A lone cysteine, flanked on its helix by lysines and a glutamate, marks the site addressed here on a CARD domain-containing protein from Ignisphaera aggregans. The binder was an antibody Fv, altered by one substitution at a time, and each mutant was compared with the parent, meaning the best design up to that point. All structures were modeled, so every effect on binding is a prediction and not a measurement.

Target sequence: MVKRKRDRLSILFDILKALSEEPQNPTKLAVLVNMPYDRLKKILDELVEKGLLQYEEQGRVRIYSLSKDGCKVYEELRRVRKVLQDYGLLD

Starting Fv: VH: EVQLVQSGAEVKKPGESLKISCKGSGYTFKYFPIGWVRQMPGKGLEWMGIIDPKNGNTRYSPSFQGQVTISADKSISTAYLQWSSLKASDTAMYYCARFHEDRDAFEFWGQGTLVTVSS VL: DIVMTQSPDSLAVSLGERATINCKSSQSVYNSKDKLNDLAWYQQKPGQPPKLLIYWADVQYSGVPDRFSGSGSGTDFTLTISSLQAEDVAVYYCQQSHSLPFTFGQGTKVEIK

Predicted structure:
């Protein structure tokens, strides 16, 4: 039996959705999106570099949030997902 | 679930003091500014001011500067609006609302607190 | 202060027809750094608190029906309800968050004709 992996778009959506609700530290975010910390950290670094996320240092911990660009991408993804769900192409 | 629950309706006389509350739940209170909005009977919405609960920084509309005090106690996730001496013209509905700095909008609103000031 | 002026003050629209509400700001609410308009739309039904419909002038907030759309830039903005439903009877407000003090339009009352 072949186990399906969550694709990159689904992973991106899960991260953006969690951060759209409120800022998160990476440990809590890893739990929220069901992802190993080390893998998530690489994705967060990439998303910050691309300008979709931002962070604030609070002591030794980074608190991540969506940038305005990240919010815009999230809302576009959410609308596309709703359209596909309305057509029965997503659950 | 994000909720802003305001204290109950108040009936007051001119000259009395009042402090009304707005308790946030279902989210991390200190991450989001809380604004206060007045709506006089049959009238539109008026922004009164906003507080950042993280540091207590507060900004007021010029129309309300010196007329009210906005404060917060982040240890109990509560914002406050208070008057030292109410006037009959303070009769209105008062809303608290959670501001999202990266969306530039008030996403969640309390149910409102009706304040009636009459002889 | 940025003055927000809505038109009309009230309108009556038949069920299923289009309702159009205009909002004009006394100064541009366009932020050149992020290339977004600092303009939101709220719905207030009788006896209820306001509810966010649109932010950044044209982005629907989560859970808002597709019939609500926003458009415009700079100083001229429009809220459109493409097919008015009975539950859309409300007062609608535009609001700028470009500069303090934040300011609302005076409101537009939408009724069923």
């Amino acid at each position: 039996m072949v186990k399906r992996k969550r694709d990159r778009l689904s992973i991106l959506f899960d991260i953006l959705k969690a951060l759209s609700e409120e800022p998160q530290n990476p440990t809590k975010l890893a739990v929220l999106v069901n992802m190993p910390y080390d893998r998530l950290k690489k994705i967060l670094d990439e998303l910050v570099e691309k300008g979709l996320l931002q962070y604030e240092e609070q002591g030794r911990v980074r608190i991540y949030s969506l940038s305005k660009d990240g919010c815009k991408v999230y809302e576009e993804l959410r609308r596309v997902r709703k359209v596909l769900q309305d057509y029965g192409l997503l659950d | 679930e994000v909720q802003l629950v305001q204290s109950g309706a108040e009936v007051k006389k001119p000259g009395e003091s009042l402090k009304i509350s707005c308790k946030g739940s279902g989210y991390t209170f200190k991450y989001f500014p809380i604004g206060w909005v007045r709506q006089m009977p049959g009238k539109g919405l008026e922004w009164m001011g906003i507080i950042d609960p993280k540091n207590g920084n507060t900004r007021y509309s010029p129309s309300f500067q010196g007329q009210v005090t906005i404060s917060a106690d982040k240890s109990i996730s509560t914002a406050y609006l208070q008057w030292s001496s109410l006037k009959a013209s303070d009769t209105a509905m008062y809303y608290c609302a959670r501001f999202h700095e990266d969306r530039d909008a008030f996403e969640f609103w309390g149910q409102g607190t009706l304040v009636t000031v009459s002889s | 202060d940025i003055v927000m002026t809505q038109s009309p003050d009230s309108l009556a629209v038949s069920l299923g027809e289009r309702a159009t509400i205009n909002c004009k700001s006394s100064q541009s609410v366009y932020n050149s750094k992020d290339k977004l308009n600092d303009l939101a739309w709220y719905q207030q039904k009788p006896g209820q608190p306001p509810k966010l419909l649109i932010y950044w002038a044209d982005v629907q907030y989560s859970g808002v029906p597709d019939r609500f759309s926003g458009s415009g830039s700079g100083t001229d903005f429009t809220l459109t309800i493409s097919s008015l439903q009975a539950e859309d009877v409300a007062v609608y407000y535009c609001q700028q968050s470009h500069s303090l003090p934040f300011t609302f339009g005076q409101g537009t009352k939408v009724e069923i004709k």

Numbering runs sequentially along each chain rather than by an antibody scheme. Residues marked VH or VL belong to the binder, and all others to the target.

In the starting complex, CDR-H1 lay against the target loop carrying Glu22 and Pro23, and VH Lys54 paired with Glu56 on a strand. CDR-H3 formed salt bridges from VH Arg103 to Glu75 and from VH Asp104 to Lys68. The light chain covered the helical face running from Lys68 through Cys71, Lys72 and Glu75 to Arg78.

With VH Arg98Gln, the Fv was predicted to bind the target less avidly. The arginine, at the base of CDR-H3, had only grazed Glu21, and the mutant could not be placed on the target with confidence. So faint a contact does not explain the loss. An arginine here often braces CDR-H3, and that support may have been missed.

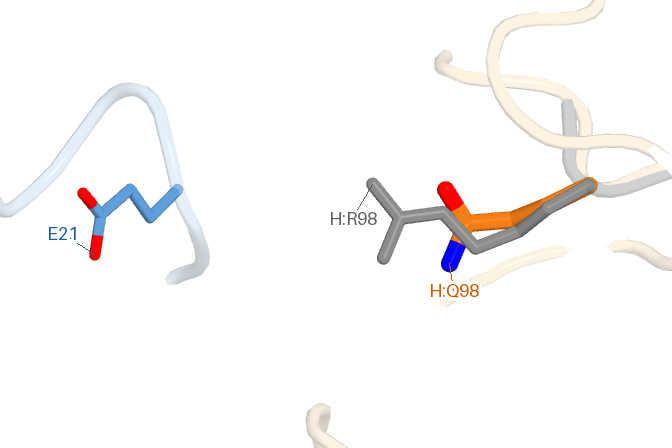
VH Arg98Gln overlaid on the parent's pose near Glu21, with the old side chain in gray, the new one in orange and the target's residues in blue. These views use one predicted model apiece and draw its polar contacts as dashes; the text goes by what most predictions agree on, which may be fewer bonds.

In simulations of the complex, the VH Phe32Tyr mutant was predicted to bind less favorably than the parent. The CDR-H1 phenylalanine had rested against Glu22 and Pro23. No reliable pose emerged for the tyrosine, so the cause remained uncertain, but its added hydroxyl may have lacked room or a partner beside this loop.

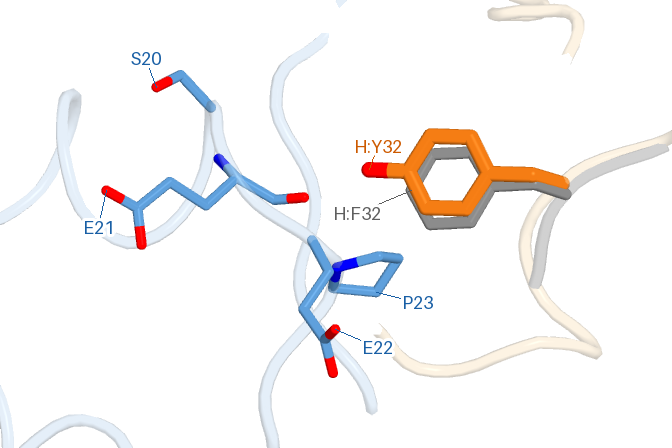
VH Phe32Tyr superimposed on the parent's pose, beside Ser20, Glu21, Glu22 and Pro23.

VL Gln60Tyr seemed not to matter for predicted binding. This CDR-L2 position gave up a backbone hydrogen bond to Arg78, and the new ring lay against Arg79 instead. One contact apparently offset the other, and the glutamine stayed.

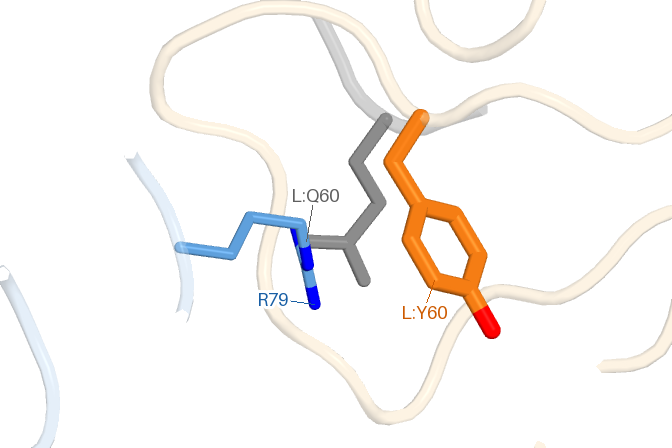
VL Gln60Tyr, shown with Arg79.

With VH Glu101Pro, the Fv was expected to bind more avidly. Both side chains merely brushed Lys68, so direct contacts did not account for the gain. Proline restricts the backbone and may have held CDR-H3 in a suitable shape, although removing a charge could also have contributed. This mutant became the parent.

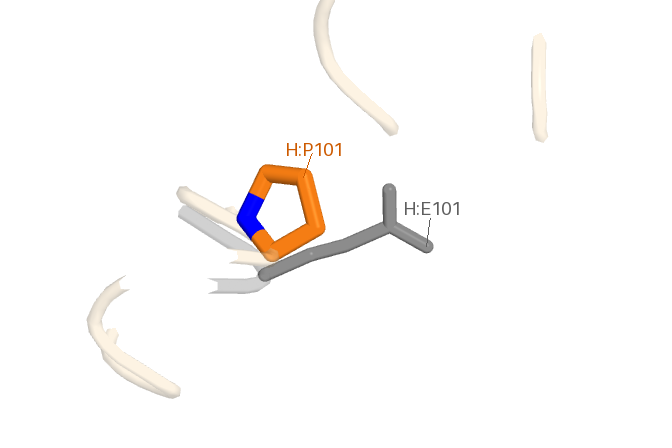
VH Glu101Pro, with no target residue close enough to be drawn.

The VH His100Asn mutant was computed to bind about as favorably as the new parent. The CDR-H3 histidine had been in marginal contact with Ser20, and the asparagine made no lasting contact at all. There was evidently little to lose, and the substitution was not kept.

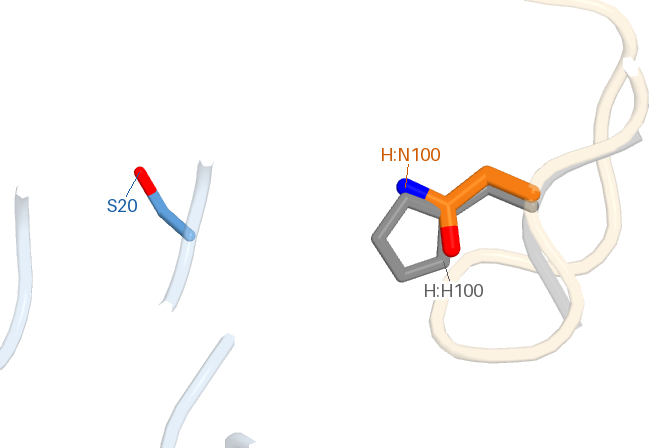
VH His100Asn, shown with Ser20.

VH Asp102Leu appeared to help predicted binding greatly. In the parent, this CDR-H3 aspartate had hovered near Gln54, Ser65, Leu66, Lys68 and Cys71 without firmly engaging any of them. Leucine nestled against Leu66, Lys68 and Cys71, and its backbone hydrogen-bonded to Lys68. A leucine, a cysteine and the hydrocarbon stem of a lysine can form a nonpolar patch, which probably suited a branched aliphatic side chain much better than a carboxylate that is costly to strip of water.

The surrounding interface shifted too. VH His100 gained a hydrogen bond to the Ser20 backbone, and VL Asp34 gained a backbone hydrogen bond to Lys72. Meanwhile, VL Ser62 lost its packing on Arg78, and VL Asp66 drew near the like-charged Asp86. The new parent, VH Glu101Pro/Asp102Leu, carried both substitutions forward.

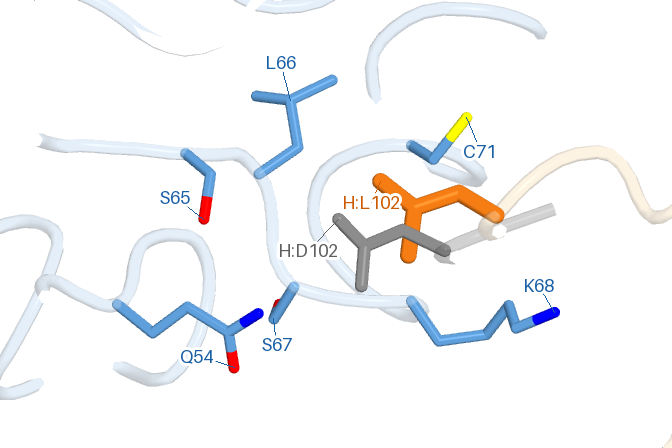
VH Asp102Leu among Gln54, Ser65, Leu66, Ser67, Lys68 and Cys71.

With VH His100Asn introduced into this parent, the Fv was predicted to bind much as before. This time the histidine had a hydrogen bond to the Ser20 backbone to lose. Asparagine did not keep it, but VH Arg103 took up a bond to the same backbone, which may have compensated. The histidine was retained.

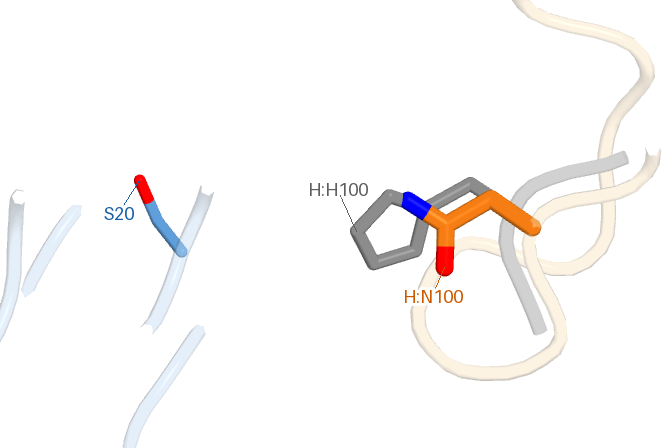
VH His100Asn in the VH Glu101Pro/Asp102Leu background, shown with Ser20.

In simulations, the VL His98Asn mutant was expected to bind on a par with the parent. Neither residue at this CDR-L3 position touched the target consistently, so the exchange had little to act on and was set aside.

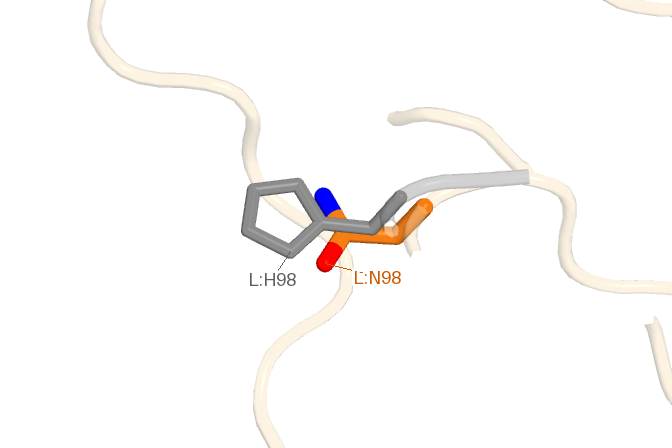
VL His98Asn, with no target residue within drawing range.

VL Tyr55Asp seemed to hurt predicted binding. The framework tyrosine had both packed against Glu75 and hydrogen-bonded to it, whereas aspartate made no sustained contact. It was probably too short, and its charge was ill suited to a neighboring glutamate. VH Arg103 now leaned on Glu75 and VL Ser62 on Arg78, but the bond from VH His100 to Ser20 and the packing of VH Leu102 on Lys68 disappeared. The tyrosine stayed.

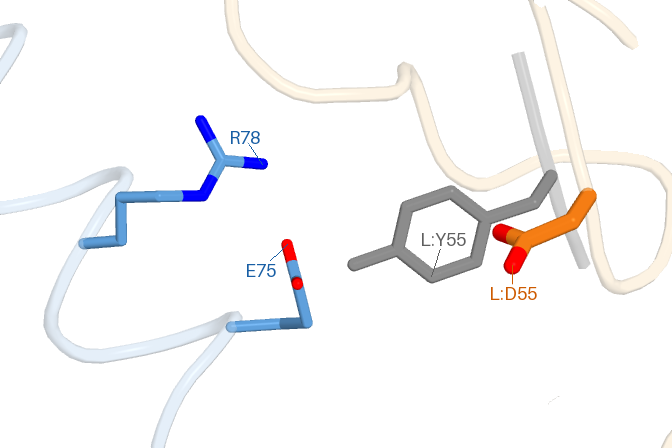
VL Tyr55Asp, shown with Glu75 and Arg78.

With VL Ala57Gly, modeled binding was essentially unchanged. This CDR-L2 position had no persistent target contact with or without its methyl group, and any added flexibility brought no evident benefit or cost.

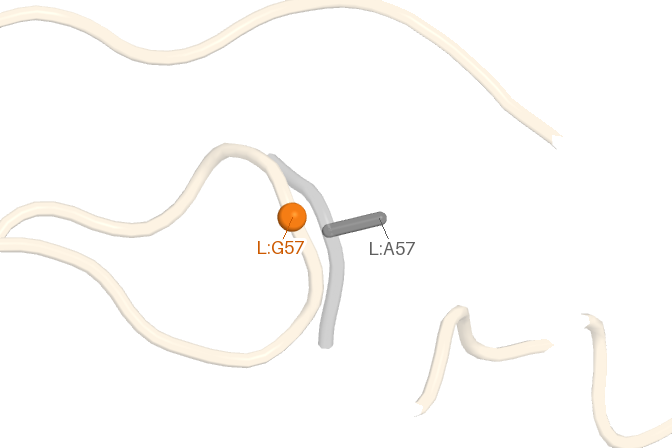
VL Ala57Gly, with no target residue near enough to appear.

The VL Asp34Tyr mutant was computed to bind about as well as the parent. The CDR-L1 aspartate had packed on Lys68, formed a salt bridge with it and made a backbone hydrogen bond to Lys72. Tyrosine preserved the packing and the backbone bond but not the salt bridge, and VH Leu102 lost its packing on Lys68. A ring lying along the lysine may have been a fair trade for the charge pair, but it offered no advantage.

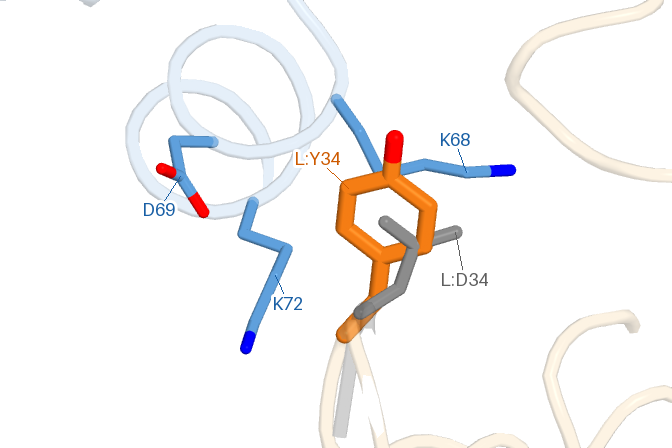
VL Asp34Tyr beside Lys68, Asp69 and Lys72.

VH Leu102Tyr appeared to hurt predicted binding severely. Leucine's contacts with Leu66, Lys68 and Cys71 gave way to packing and hydrogen bonds with Gln54 and Ser65. The bond from VH His100 to Ser20 was also lost, as was the packing of VL Leu36 on Lys68. The ring was probably too large for the space leucine had filled, and its new polar contacts did not repay the displacement. Leucine was kept.

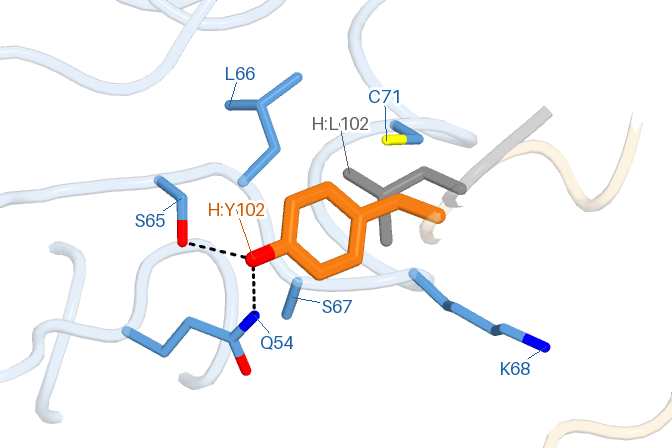
VH Leu102Tyr among Gln54, Ser65, Leu66, Ser67, Lys68 and Cys71.

With VL Asp34Trp, the Fv was expected to bind just about as before. Like tyrosine, tryptophan retained the packing on Lys68 and the backbone bond to Lys72 while giving up the salt bridge. The position thus seemed to have room for bulk and no strict need for a negative charge. The parent was unchanged.

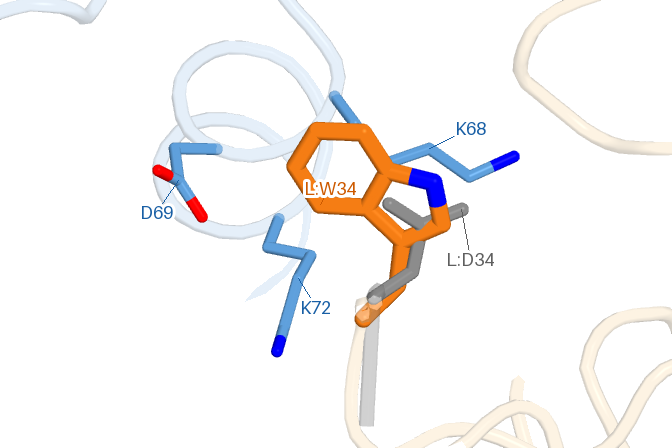
VL Asp34Trp beside Lys68, Asp69 and Lys72.

In the simulated complex, the VH Thr28Val mutant roughly matched the parent. Valine has threonine's shape without its hydroxyl, so the side-chain hydrogen bond to Glu22 became a packing contact while the backbone bond survived. VH Arg103 also gained a hydrogen bond to Ser20. The hydroxyl looked dispensable, but valine was no improvement and was not adopted.

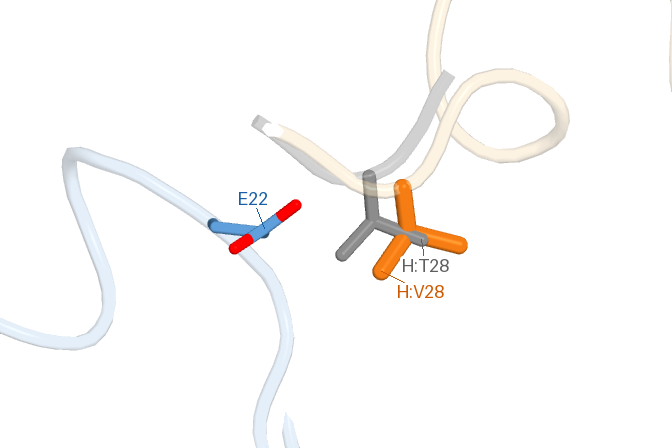
VH Thr28Val, shown with Glu22.

VL Asp34Gly seemed to weaken predicted binding. Glycine kept the backbone bond to Lys72 but lost both the salt bridge and the packing on Lys68. VH Leu102 also slipped off Lys68, although that had happened with VL Asp34Tyr at no apparent cost. The likelier explanation was that this position needed a side chain against the lysine, whether acidic or aromatic, though glycine may also have loosened the loop. The aspartate remained.

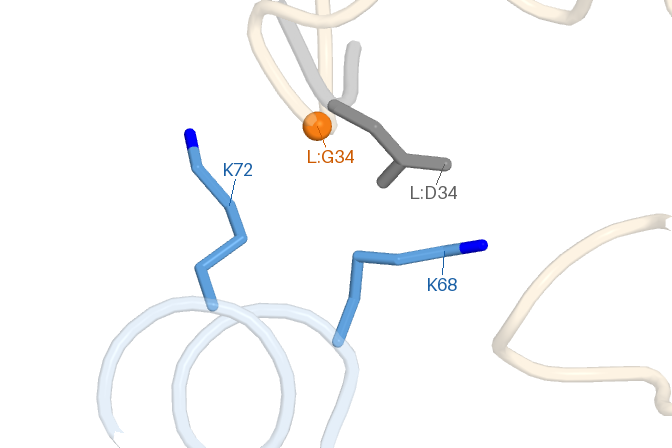
VL Asp34Gly, shown with Lys68 and Lys72.

With VL Lys35Arg, the Fv was predicted to hold the target about as well as before. The CDR-L1 lysine had scarcely reached Lys72, whereas arginine brought its positive charge close to that residue. Any repulsion appeared small, perhaps because water screened it, and the lysine was left in place.

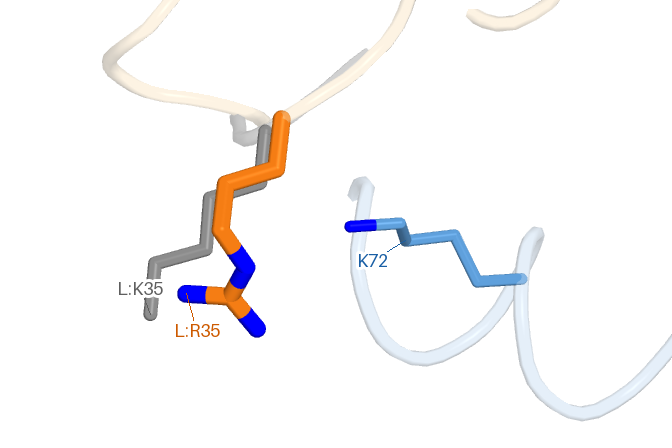
VL Lys35Arg, shown with Lys72.

In simulations, the VH Leu102Asn mutant was predicted to bind far less favorably than the parent. Asparagine made a hydrogen bond to the Leu66 backbone but lost the packing on Leu66, Lys68 and Cys71 and the backbone bond to Lys68. Because it is close to leucine in size and uncharged, the result suggested that leucine's advantage over aspartate lay in nonpolar contact and not simply in removing a charge. Leucine was again retained.

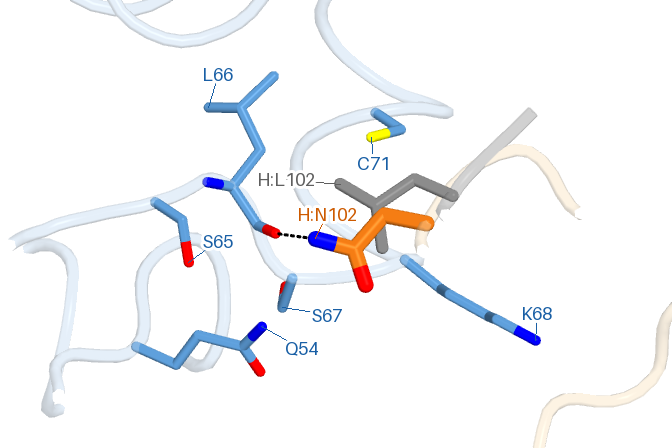
VH Leu102Asn among Gln54, Ser65, Leu66, Ser67, Lys68 and Cys71.

VL Ser62Asn seemed to make no difference to predicted binding. Both of these small polar residues only skimmed Arg78 from the edge of CDR-L2, and the serine stayed.

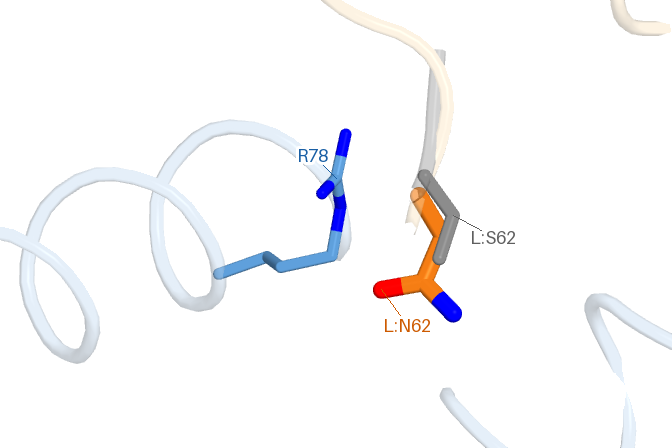
VL Ser62Asn, shown with Arg78.

The best design overall was VH Glu101Pro/Asp102Leu, with the light chain unchanged. Its interface was modeled with confidence, and it was predicted to bind far better than the starting Fv.

Final Fv: VH: EVQLVQSGAEVKKPGESLKISCKGSGYTFKYFPIGWVRQMPGKGLEWMGIIDPKNGNTRYSPSFQGQVTISADKSISTAYLQWSSLKASDTAMYYCARFHPLRDAFEFWGQGTLVTVSS VL: DIVMTQSPDSLAVSLGERATINCKSSQSVYNSKDKLNDLAWYQQKPGQPPKLLIYWADVQYSGVPDRFSGSGSGTDFTLTISSLQAEDVAVYYCQQSHSLPFTFGQGTKVEIK

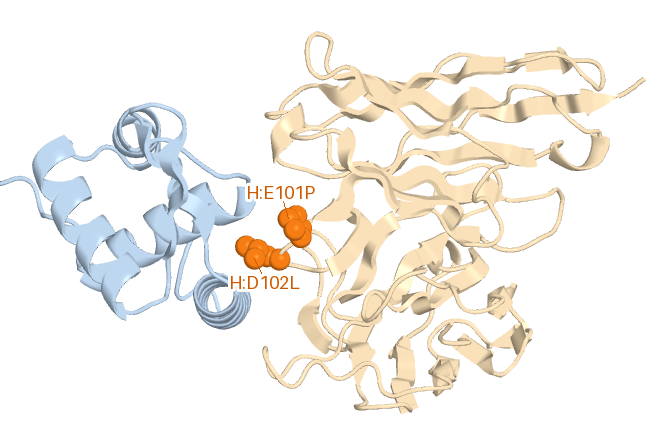
The final complex, with the target in pale blue, the Fv in pale orange and the side chains that differ from the start as orange spheres.

The predictions favored, above all, a medium-sized aliphatic side chain at VH position 102, seated against Leu66, Lys68 and Cys71. Leucine did far better there than aspartate, asparagine or tyrosine. Proline was favored just before it at VH position 101, possibly for its effect on loop shape. Around this center, the models preferred a side chain at VL position 34 that could lie against Lys68, with aspartate, tyrosine and tryptophan serving about equally. They also preferred VL Tyr55 against Glu75, VH Phe32 against the Glu22 loop and VH Arg98 at the base of CDR-H3.

The final model further included packing by VH Tyr31, VL Leu36, VL Trp56 and VL Val59, and salt bridges from VH Lys54 to Glu56, VH Arg103 to Glu75, VH Asp104 to Lys68 and VL Asp66 to Lys82. None of these binder residues was varied, so their individual worth remained unknown. Substitutions at VH positions 28 and 100 and VL positions 35, 57, 60, 62 and 98 had little computed effect. The predictions argued against polar or bulky residues on the patch around Cys71, an aspartate in place of the tyrosine facing Glu75, and a glycine at VL position 34 that left Lys68 less covered.